The target is the PqqA binding protein from Pseudomonadota.

Target sequence: MNSINDCQGELIPSIARHFRFQWEEAQQAYVLLYPEGMVKLNGSAGEILSCCNGSSTVDEIIDTLEKRYPEAGGLSGDIKEFLGVAHGKQWLQFD

Starting nanobody, numbered sequentially along the chain: QVQLQESGGGLVQAGGSLRLSCAASGTYFRMSDMGWYRQAPGKQREWVAGIDFQGSTEYADFVKGRFTISRDNAKNTVFLQMNSLKPEDTAVYYCNRDRNDENWAPLPWGKGTQVTVSS

Computed backbone of the complex, before any changes:
């Protein structure tokens, strides 16, 4: 999947096998580790990726984050945009 | 198509105040960290202030408590309140994603809004 523009809300994202998603104490941030380095994630990227557990659909992730951040307004567009970028960077796989 | 629209600039005397607004169309930045930048003629664009998606703020040293960044996610809008303006603040002001945000898709720069501070 090269873009999430036509992504169905029923797709289930998970961290791609070559990355390890974890909290990094030295960075005080979530990171994606891979054999040649590390990606530092900002707060919102970390929040979204923490929901990409291989069990939740895109729609369920949106619902979870909208409940967690009700003052942010509707987040569907933001989350789908991020998932598309993350998919293009090969951080995610979808089922 | 994605567009950022800055507004609220103008001509003001030193010591005066302006409130800048940045509205987006065709994109979503409610979960993005957002920032204000400025560019004076012949100079590089420089970062002024940033606000993360949860509302936490950061400022360049030259602001020194004179500027306040805020956001209204219901309106998809970011603001810059500028007080105690100095002639050195004369520049075109732009909004965009905060500095060092490589996790999100880049946004095109808007036309900016001119701020001119007279002595």
């Amino acid at each position: 999947m090269n873009s999430i523009n036509d992504c169905q809300g029923e797709l289930i994202p998970s961290i791609a096998r070559h990355f390890r998603f974890q909290w990094e104490e030295a960075q005080q941030a979530y990171v994606l580790l891979y054999p040649e380095g590390m990606v530092k994630l900002n707060g919102s990227a970390g929040e979204i990726l923490s929901c990409c557990n291989g069990s939740s659909t895109v729609d369920e992730i949106i619902d979870t984050l909208e409940k967690r951040y009700p003052e942010a307004g509707g987040l569907s567009g933001d989350i789908k945009e991020f998932l598309g970028v993350a998919h293009g960077k090969q951080w995610l796989q979808f089922d | 198509q994605v567009q950022l629209q800055e507004s609220g600039g103008g001509l003001v005397q030193a010591g005066g105040s302006l409130r800048l607004s940045c509205a987006a169309s065709g994109t979503y930045f409610r979960m993005s960290d957002m920032g204000w930048y400025r560019q004076a003629p012949g100079k590089q664009r420089e970062w002024v202030a940033g606000i993360d998606f949860q509302g936490s703020t950061e400022y360049a040293d030259f602001v020194k408590g004179r500027f306040t960044i805020s956001r209204d996610n219901a309106k998809n809008t970011v603001f810059l309140q500028m007080n105690s303006l100095k002639p050195e603040d004369t520049a075109v002001y732009y909004c965009n994603r905060d500095r060092n945000d490589e996790n999100w898709a880049p946004l095109p720069w808007g036309k900016g809004t001119q701020v001119t501070v007279s002595s």

All structures and effects described here are predictions from a model, and none has been checked by experiment.

## Mutant 1: M31N and Q54W

The binder's M31, in CDR1, lies against target S44, I48, L75, D78 and I79, and its backbone hydrogen-bonds to S44 and D78. Q54, in CDR2, only grazes target Y69. With asparagine and tryptophan in their places, predicted affinity is much lower, and the starting design remains the current lead. No reliable binding pose emerges. A short polar side chain probably suits the hydrophobic patch at I48, L75 and I79 poorly, but the bulky tryptophan could also be responsible.

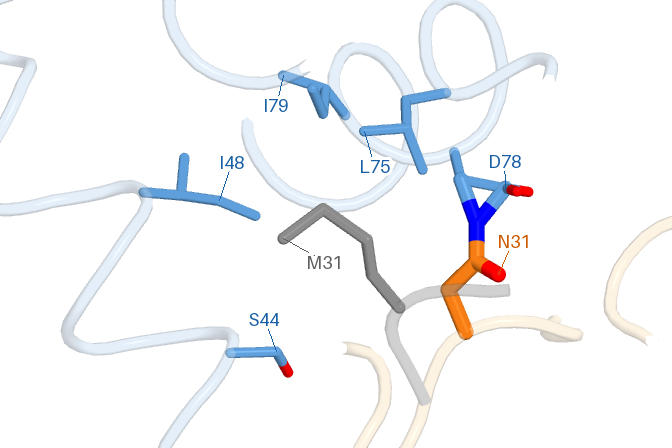
M31N beside target S44, I48, L75, D78 and I79, with the old side chain gray, the new one orange and target residues blue. Each close-up shows one of several predicted models, with close polar atoms joined by dashes; some don't hold up in repeat predictions, and the text doesn't count them.

## Mutant 2: R30N

R30, in CDR1, engages the target through a backbone hydrogen bond to D78. Asparagine here gives much higher predicted affinity, and this mutant becomes the current lead. N30 keeps that bond, rests against target A72 and hydrogen-bonds to the backbone of A72 and G74. The short amide seems well matched to this loop's exposed main chain.

Elsewhere, the binder's framework N73 bonds to the A72 backbone, its D33 bonds to target N42 and its Y28 reaches target E81, while its F53 leaves G43.

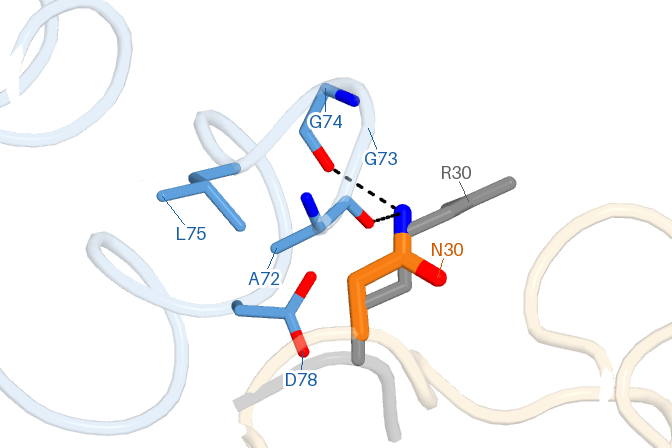
R30N beside target A72, G73, G74, L75 and D78.

## Mutant 3: Y28D and A105P

The ring of Y28, in CDR1, lies across target G77, D78 and E81, while A105, in CDR3, just brushes E81 and V85. Predicted affinity is lower for the double mutant, so neither mutation is kept. P105 sits more closely against E81 and V85, but D28 retains only slight contact with D78, and the binder's D33 loses its bond to N42. The lost aromatic packing may outweigh anything proline adds.

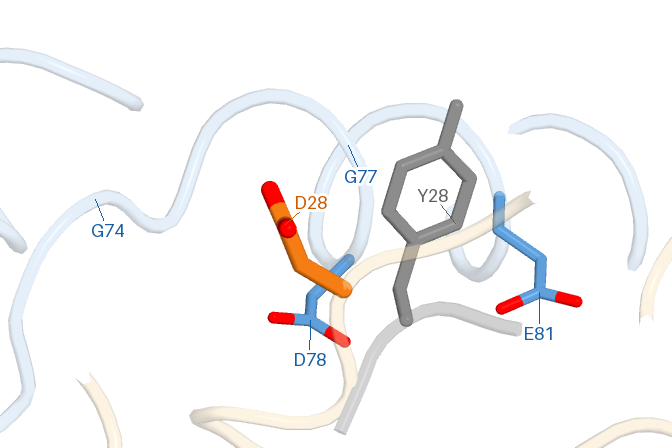
Y28D beside target G74, G77, D78 and E81.

## Mutant 4: Y28D

Here Y28D alone replaces the ring that covers target G77, D78 and E81. Predicted affinity is much lower, and the current lead stands. D28 merely skims G74 and D78. In this background, trading a broad ring for a small carboxylate near an acidic surface appears costly. The smaller drop in mutant 3 suggests that A105P offsets part of that cost.

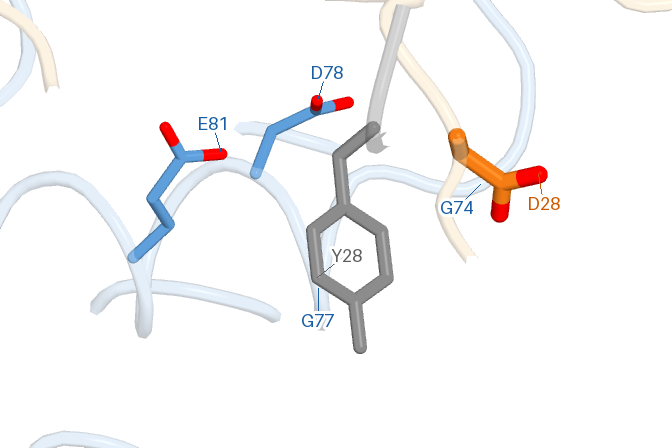
Y28D with target G74, G77, D78 and E81.

## Mutant 5: W104F

W104, in CDR3, hydrogen-bonds to target S44 and nestles against S44, I48, D78 and F82. Phenylalanine leaves predicted affinity much lower and is not carried forward. F104 contacts E81 and F82, without the bond to S44 or the reach to I48. The binder's neighboring N103 also gives up target K40 and L41, touching F82 instead. The site likely needs both the breadth of the indole and its hydrogen-bonding NH.

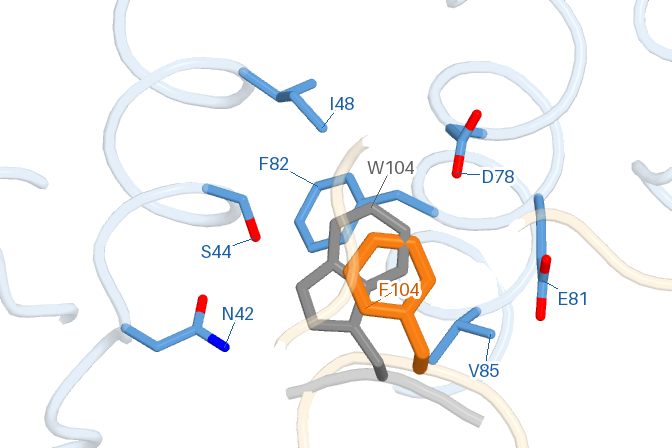
W104F among target N42, S44, I48, D78, E81, F82 and V85.

## Mutant 6: M31F and N100D

In the current lead, M31 contacts target S44, I48, L75 and D78, whereas N100, in CDR3, has no lasting target contact. Predicted affinity is higher with the pair, which joins R30N in the new current lead. F31 preserves the backbone bonds and packing of methionine and extends to L65, Y69 and I79. The binder's F53 regains G43, although its Y28 loses E81 and its D33 loses N42.

Fuller occupation of the hydrophobic pocket is the likeliest explanation, since D100 still makes no stable contact, but neither mutation is tested alone.

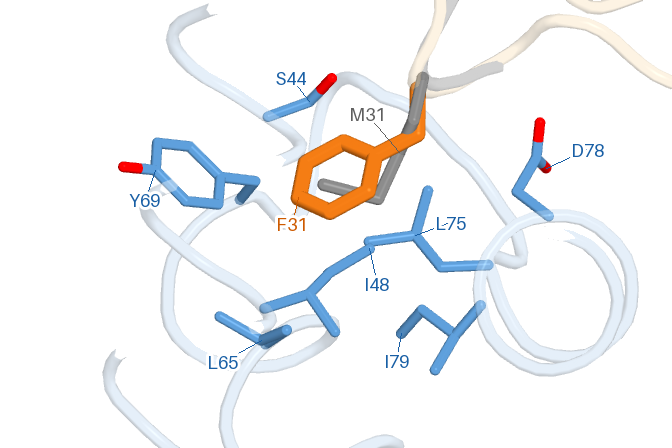
M31F among target S44, I48, L65, Y69, L75, D78 and I79.

## Mutant 7: N30K and E102I

N30 bonds to the backbone of target A72 and G74 and, through its own backbone, to D78. E102, in CDR3, has only glancing contact with target K89. Together the mutations make predicted affinity much lower, and both are dropped. K30 still touches A72 but forms none of those bonds, while I102 stays marginal at K89. The missing bonds are a plausible cause, though removing a negative charge near K89 could contribute.

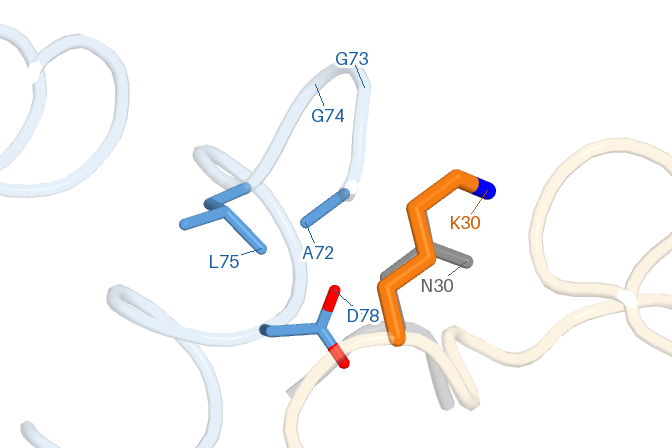
N30K beside target A72, G73, G74, L75 and D78.

## Mutant 8: F31L and W104F

F31 fills the target pocket that includes I48, L65, Y69, L75 and I79. In the current lead, W104 bonds to N42 and S44 and lies against I48, D78 and F82. Much lower predicted affinity follows when both shrink, and the lead is unchanged. L31 no longer reaches L65, Y69 or I79, and F104 loses its hydrogen bonds and touches only S44 and F82. Because W104F is already costly alone, leucine's share of the drop is unclear.

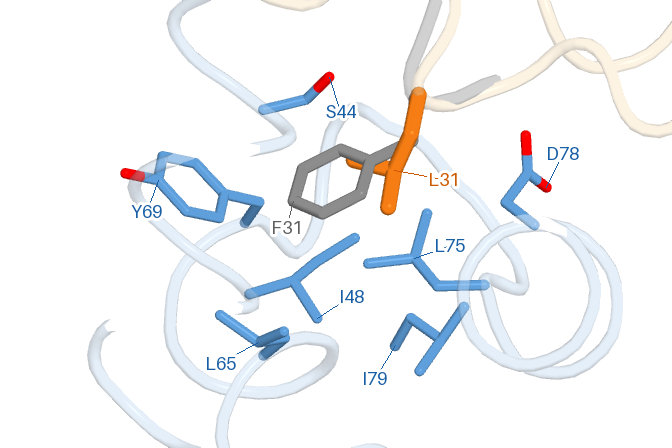
F31L among target S44, I48, L65, Y69, L75, D78 and I79.

## Mutant 9: N30R

This mutation restores the original arginine in place of the asparagine that bonds to target A72 and G74. Predicted affinity is much lower, so N30 stays. R30 leans on target G73 and keeps the backbone bond to D78, but the bonds to the loop disappear. Mirroring mutant 2, this suggests that a well-placed amide matters more here than positive charge.

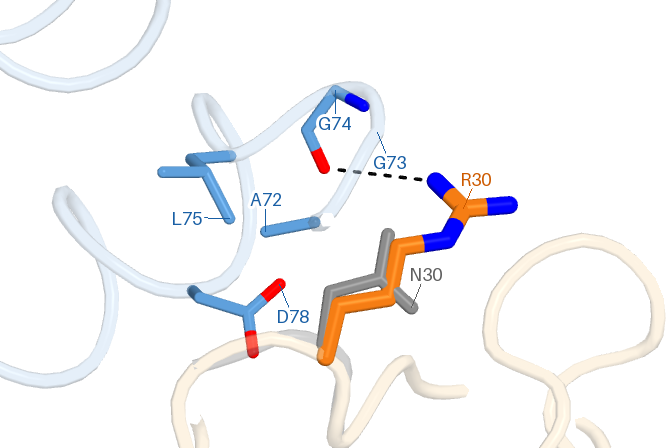
N30R beside target A72, G73, G74, L75 and D78.

## Mutant 10: Y28D

Y28D is now made on the lead carrying F31 and D100, where tyrosine only grazes target D78. The mutant has much lower predicted affinity and is set aside. D28 brings its negative charge close to that of D78. With little packing to lose, repulsion may contribute to the drop in this background.

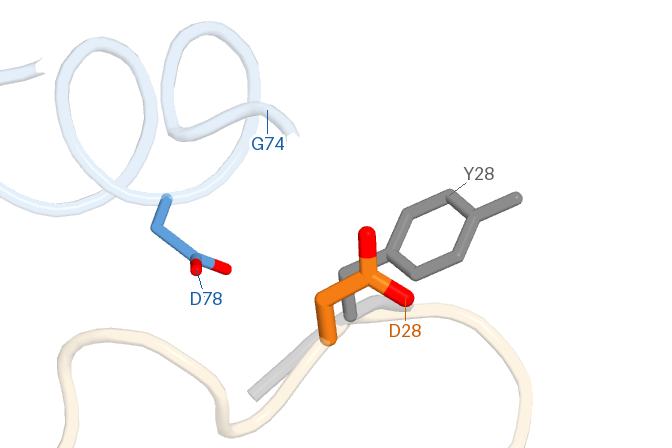
Y28D near target G74 and D78.

## Mutant 11: F53Y

F53, in CDR2, rests on target G43, S44 and Y69. Adding a hydroxyl results in lower predicted affinity, and phenylalanine is retained. Y53 keeps those contacts and adds E47, without a new hydrogen bond. The binder's F31 also picks up E47 but loses I79. The hydroxyl may disturb how the neighboring ring sits in its pocket, though the contacts do not settle the cause.

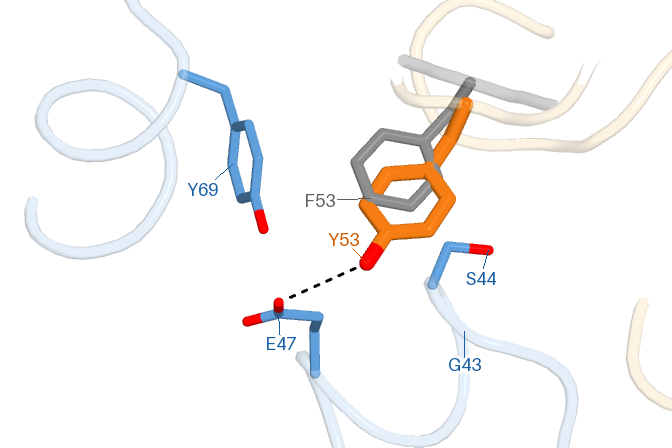
F53Y beside target G43, S44, E47 and Y69.

## Mutant 12: N30G

Glycine removes the side chain with which N30 engages target A72 and G74. Predicted affinity comes out much lower, leaving the current lead in place. G30 keeps only the backbone bond to D78, and the binder's N73 loses its bond to A72. Since glycine falls short as arginine does, asparagine probably contributes through its own bonds and not simply by being small.

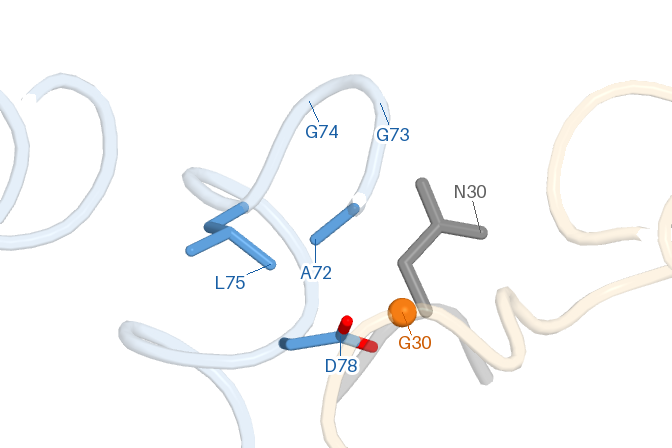
N30G beside target A72, G73, G74, L75 and D78.

## Mutant 13: N30K and W104Y

N30 holds the target loop at A72 and G74, while W104 bonds to N42 and S44 and contacts I48, D78 and F82. For this pair predicted affinity is much lower, and neither mutation is adopted. K30 touches A72 and G73 without bonding to them. Y104 preserves the S44 bond and the F82 contact but loses the rest. The binder's N73 and N103 also lose bonds to A72 and K40, respectively. Both sites appear weakened, so the effect cannot be assigned to either.

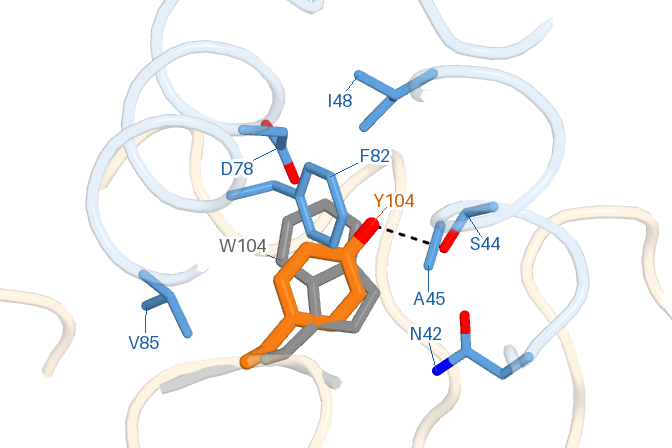
W104Y among target N42, S44, A45, I48, D78, F82 and V85.

## Mutant 14: F29R and S32D

F29 and S32, both in CDR1, make only slight contact with target D78. Introducing the two charges yields much lower predicted affinity, and the current lead holds. R29 forms salt bridges with D78 and E81, but D32 places a like charge beside D78. That repulsion, or an altered loop shape, may outweigh the salt bridges.

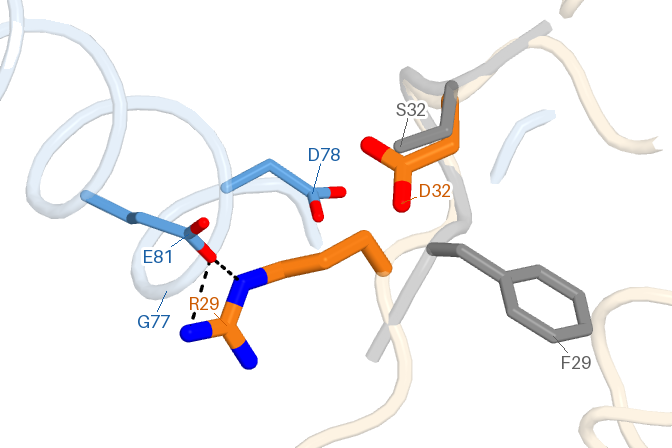
F29R and S32D near target G77, D78 and E81.

## Mutant 15: F29Y and D101P

F29 brushes target D78, and D101, in CDR3, brushes target N42. Predicted affinity is much lower with tyrosine and proline, so both are discarded. Y29 gains a backbone bond to D78, while P101 has no persistent target contact. These small changes explain little, although proline might distort the loop that presents N103 and W104.

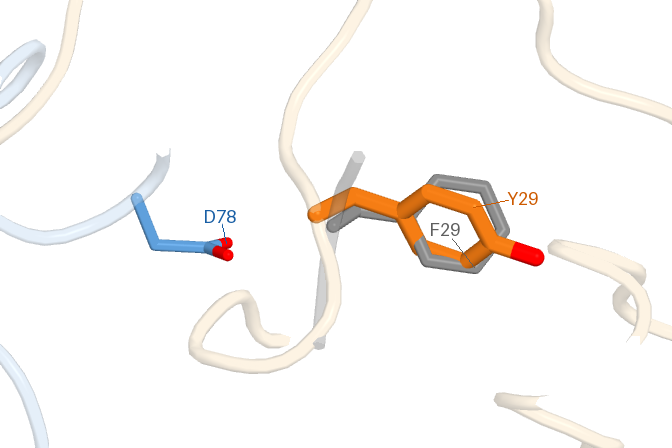
F29Y near target D78.

## Mutant 16: Y28D and F29L

The adjacent CDR1 rings Y28 and F29 each touch target D78 only lightly. Replacing both gives higher predicted affinity, and this mutant becomes the current lead. D28 still sits near the like charge of D78, and L29 remains peripheral. The binder's W104 gains packing against S44, while N30 and F31 lose their backbone bonds to D78.

The contacts do not account for the gain. Y28D alone lowers predicted affinity sharply on the same background, so F29L evidently changes its effect, perhaps by letting CDR1 settle differently.

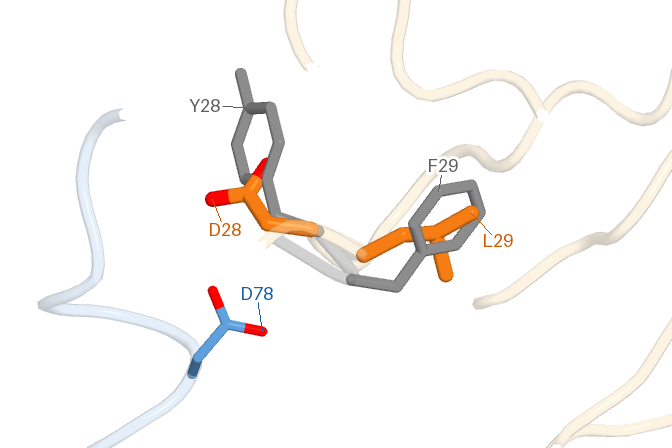
Y28D and F29L near target D78.

## Mutant 17: S32N and N103L

S32 skims target D78. N103, in CDR3, bonds to the backbone of target K40 and N42 and lies against L41 and A45. Predicted affinity is much lower for this mutant, which is not kept. It has no dependable pose, so new contacts cannot be described. Leucine cannot make the amide's hydrogen bonds, a likely cause, although S32N may share responsibility.

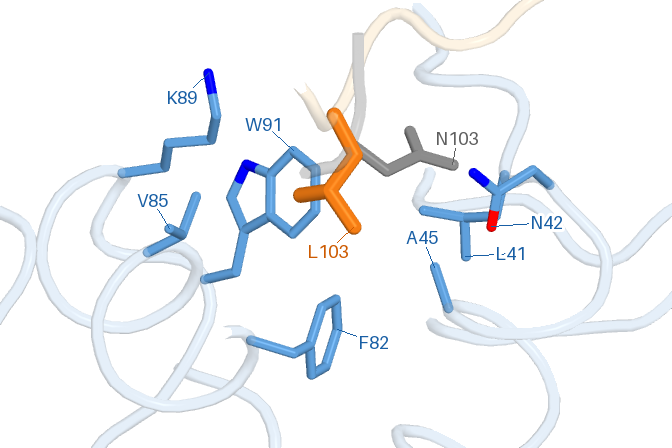
N103L among target L41, N42, A45, F82, V85, K89 and W91.

## Mutant 18: L29I and N30D

L29 is in light contact with target D78, and N30 bonds to the backbone of A72 and G74. The two substitutions produce much lower predicted affinity, and the current lead is retained. I29 has no consistent contact, and D30 touches A72 without the hydrogen bonds. Aspartate resembles asparagine in shape but has no side-chain donor for backbone carbonyls, which may explain the loss. The branched isoleucine could also alter the loop.

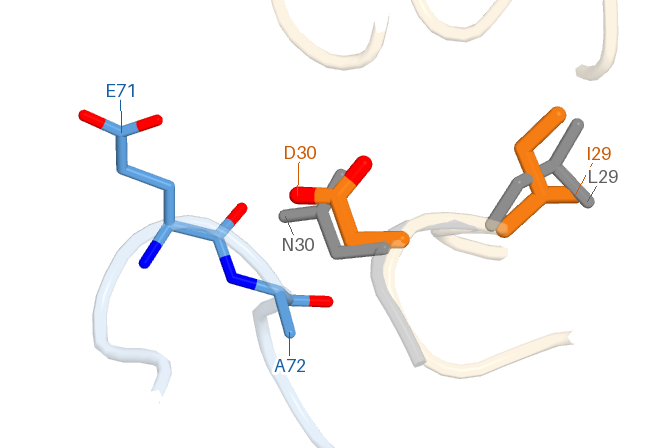
N30D and L29I near target E71 and A72, with the old binder laid onto the new pose.

## What the predictions favor

The best design is mutant 16, carrying Y28D, F29L, R30N, M31F and N100D. Its modelled interface is confident, and its predicted affinity is much higher than that of the starting nanobody.

Final sequence: QVQLQESGGGLVQAGGSLRLSCAASGTDLNFSDMGWYRQAPGKQREWVAGIDFQGSTEYADFVKGRFTISRDNAKNTVFLQMNSLKPEDTAVYYCNRDRDDENWAPLPWGKGTQVTVSS

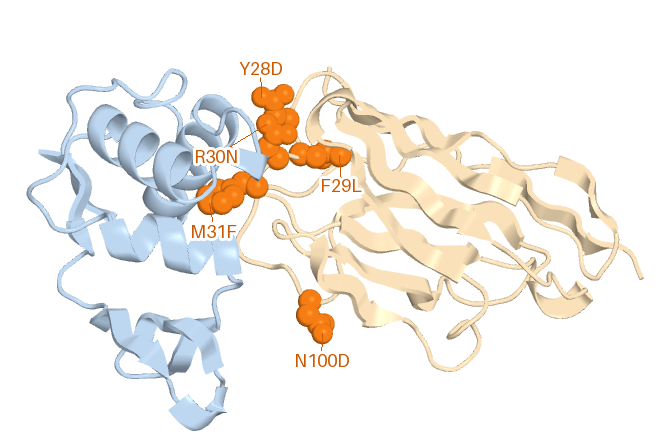
The whole final complex, with the target pale blue, the binder pale orange and side chains that differ from the start as orange spheres.

The predictions favor an interface built on aromatic packing and hydrogen bonds to the target's backbone. At binder position 30 they prefer asparagine, bonding to target A72 and G74, with framework N73 alongside. At 31 they point to phenylalanine in the pocket of I48, L65, Y69, L75 and I79, although it appears only together with N100D. At 104 they prefer tryptophan, which bonds to N42 and S44 while covering I48, D78 and F82.

Around this core, phenylalanine is preferred to tyrosine at 53, and N103 is worth keeping for its bonds to the backbone of target K40 and N42. In the final model, the binder's T27 and R97 also engage target E81, and its D101 bonds to N42.

The predictions argue against long basic residues or glycine at 30 and smaller rings at 104. Mutants with aspartate at 30, asparagine at 31, proline at 101 or leucine at 103 also fare poorly, though each includes a second mutation. Negative charge near target D78 calls for caution: D28 is favored only alongside L29, so those residues are best carried as a pair.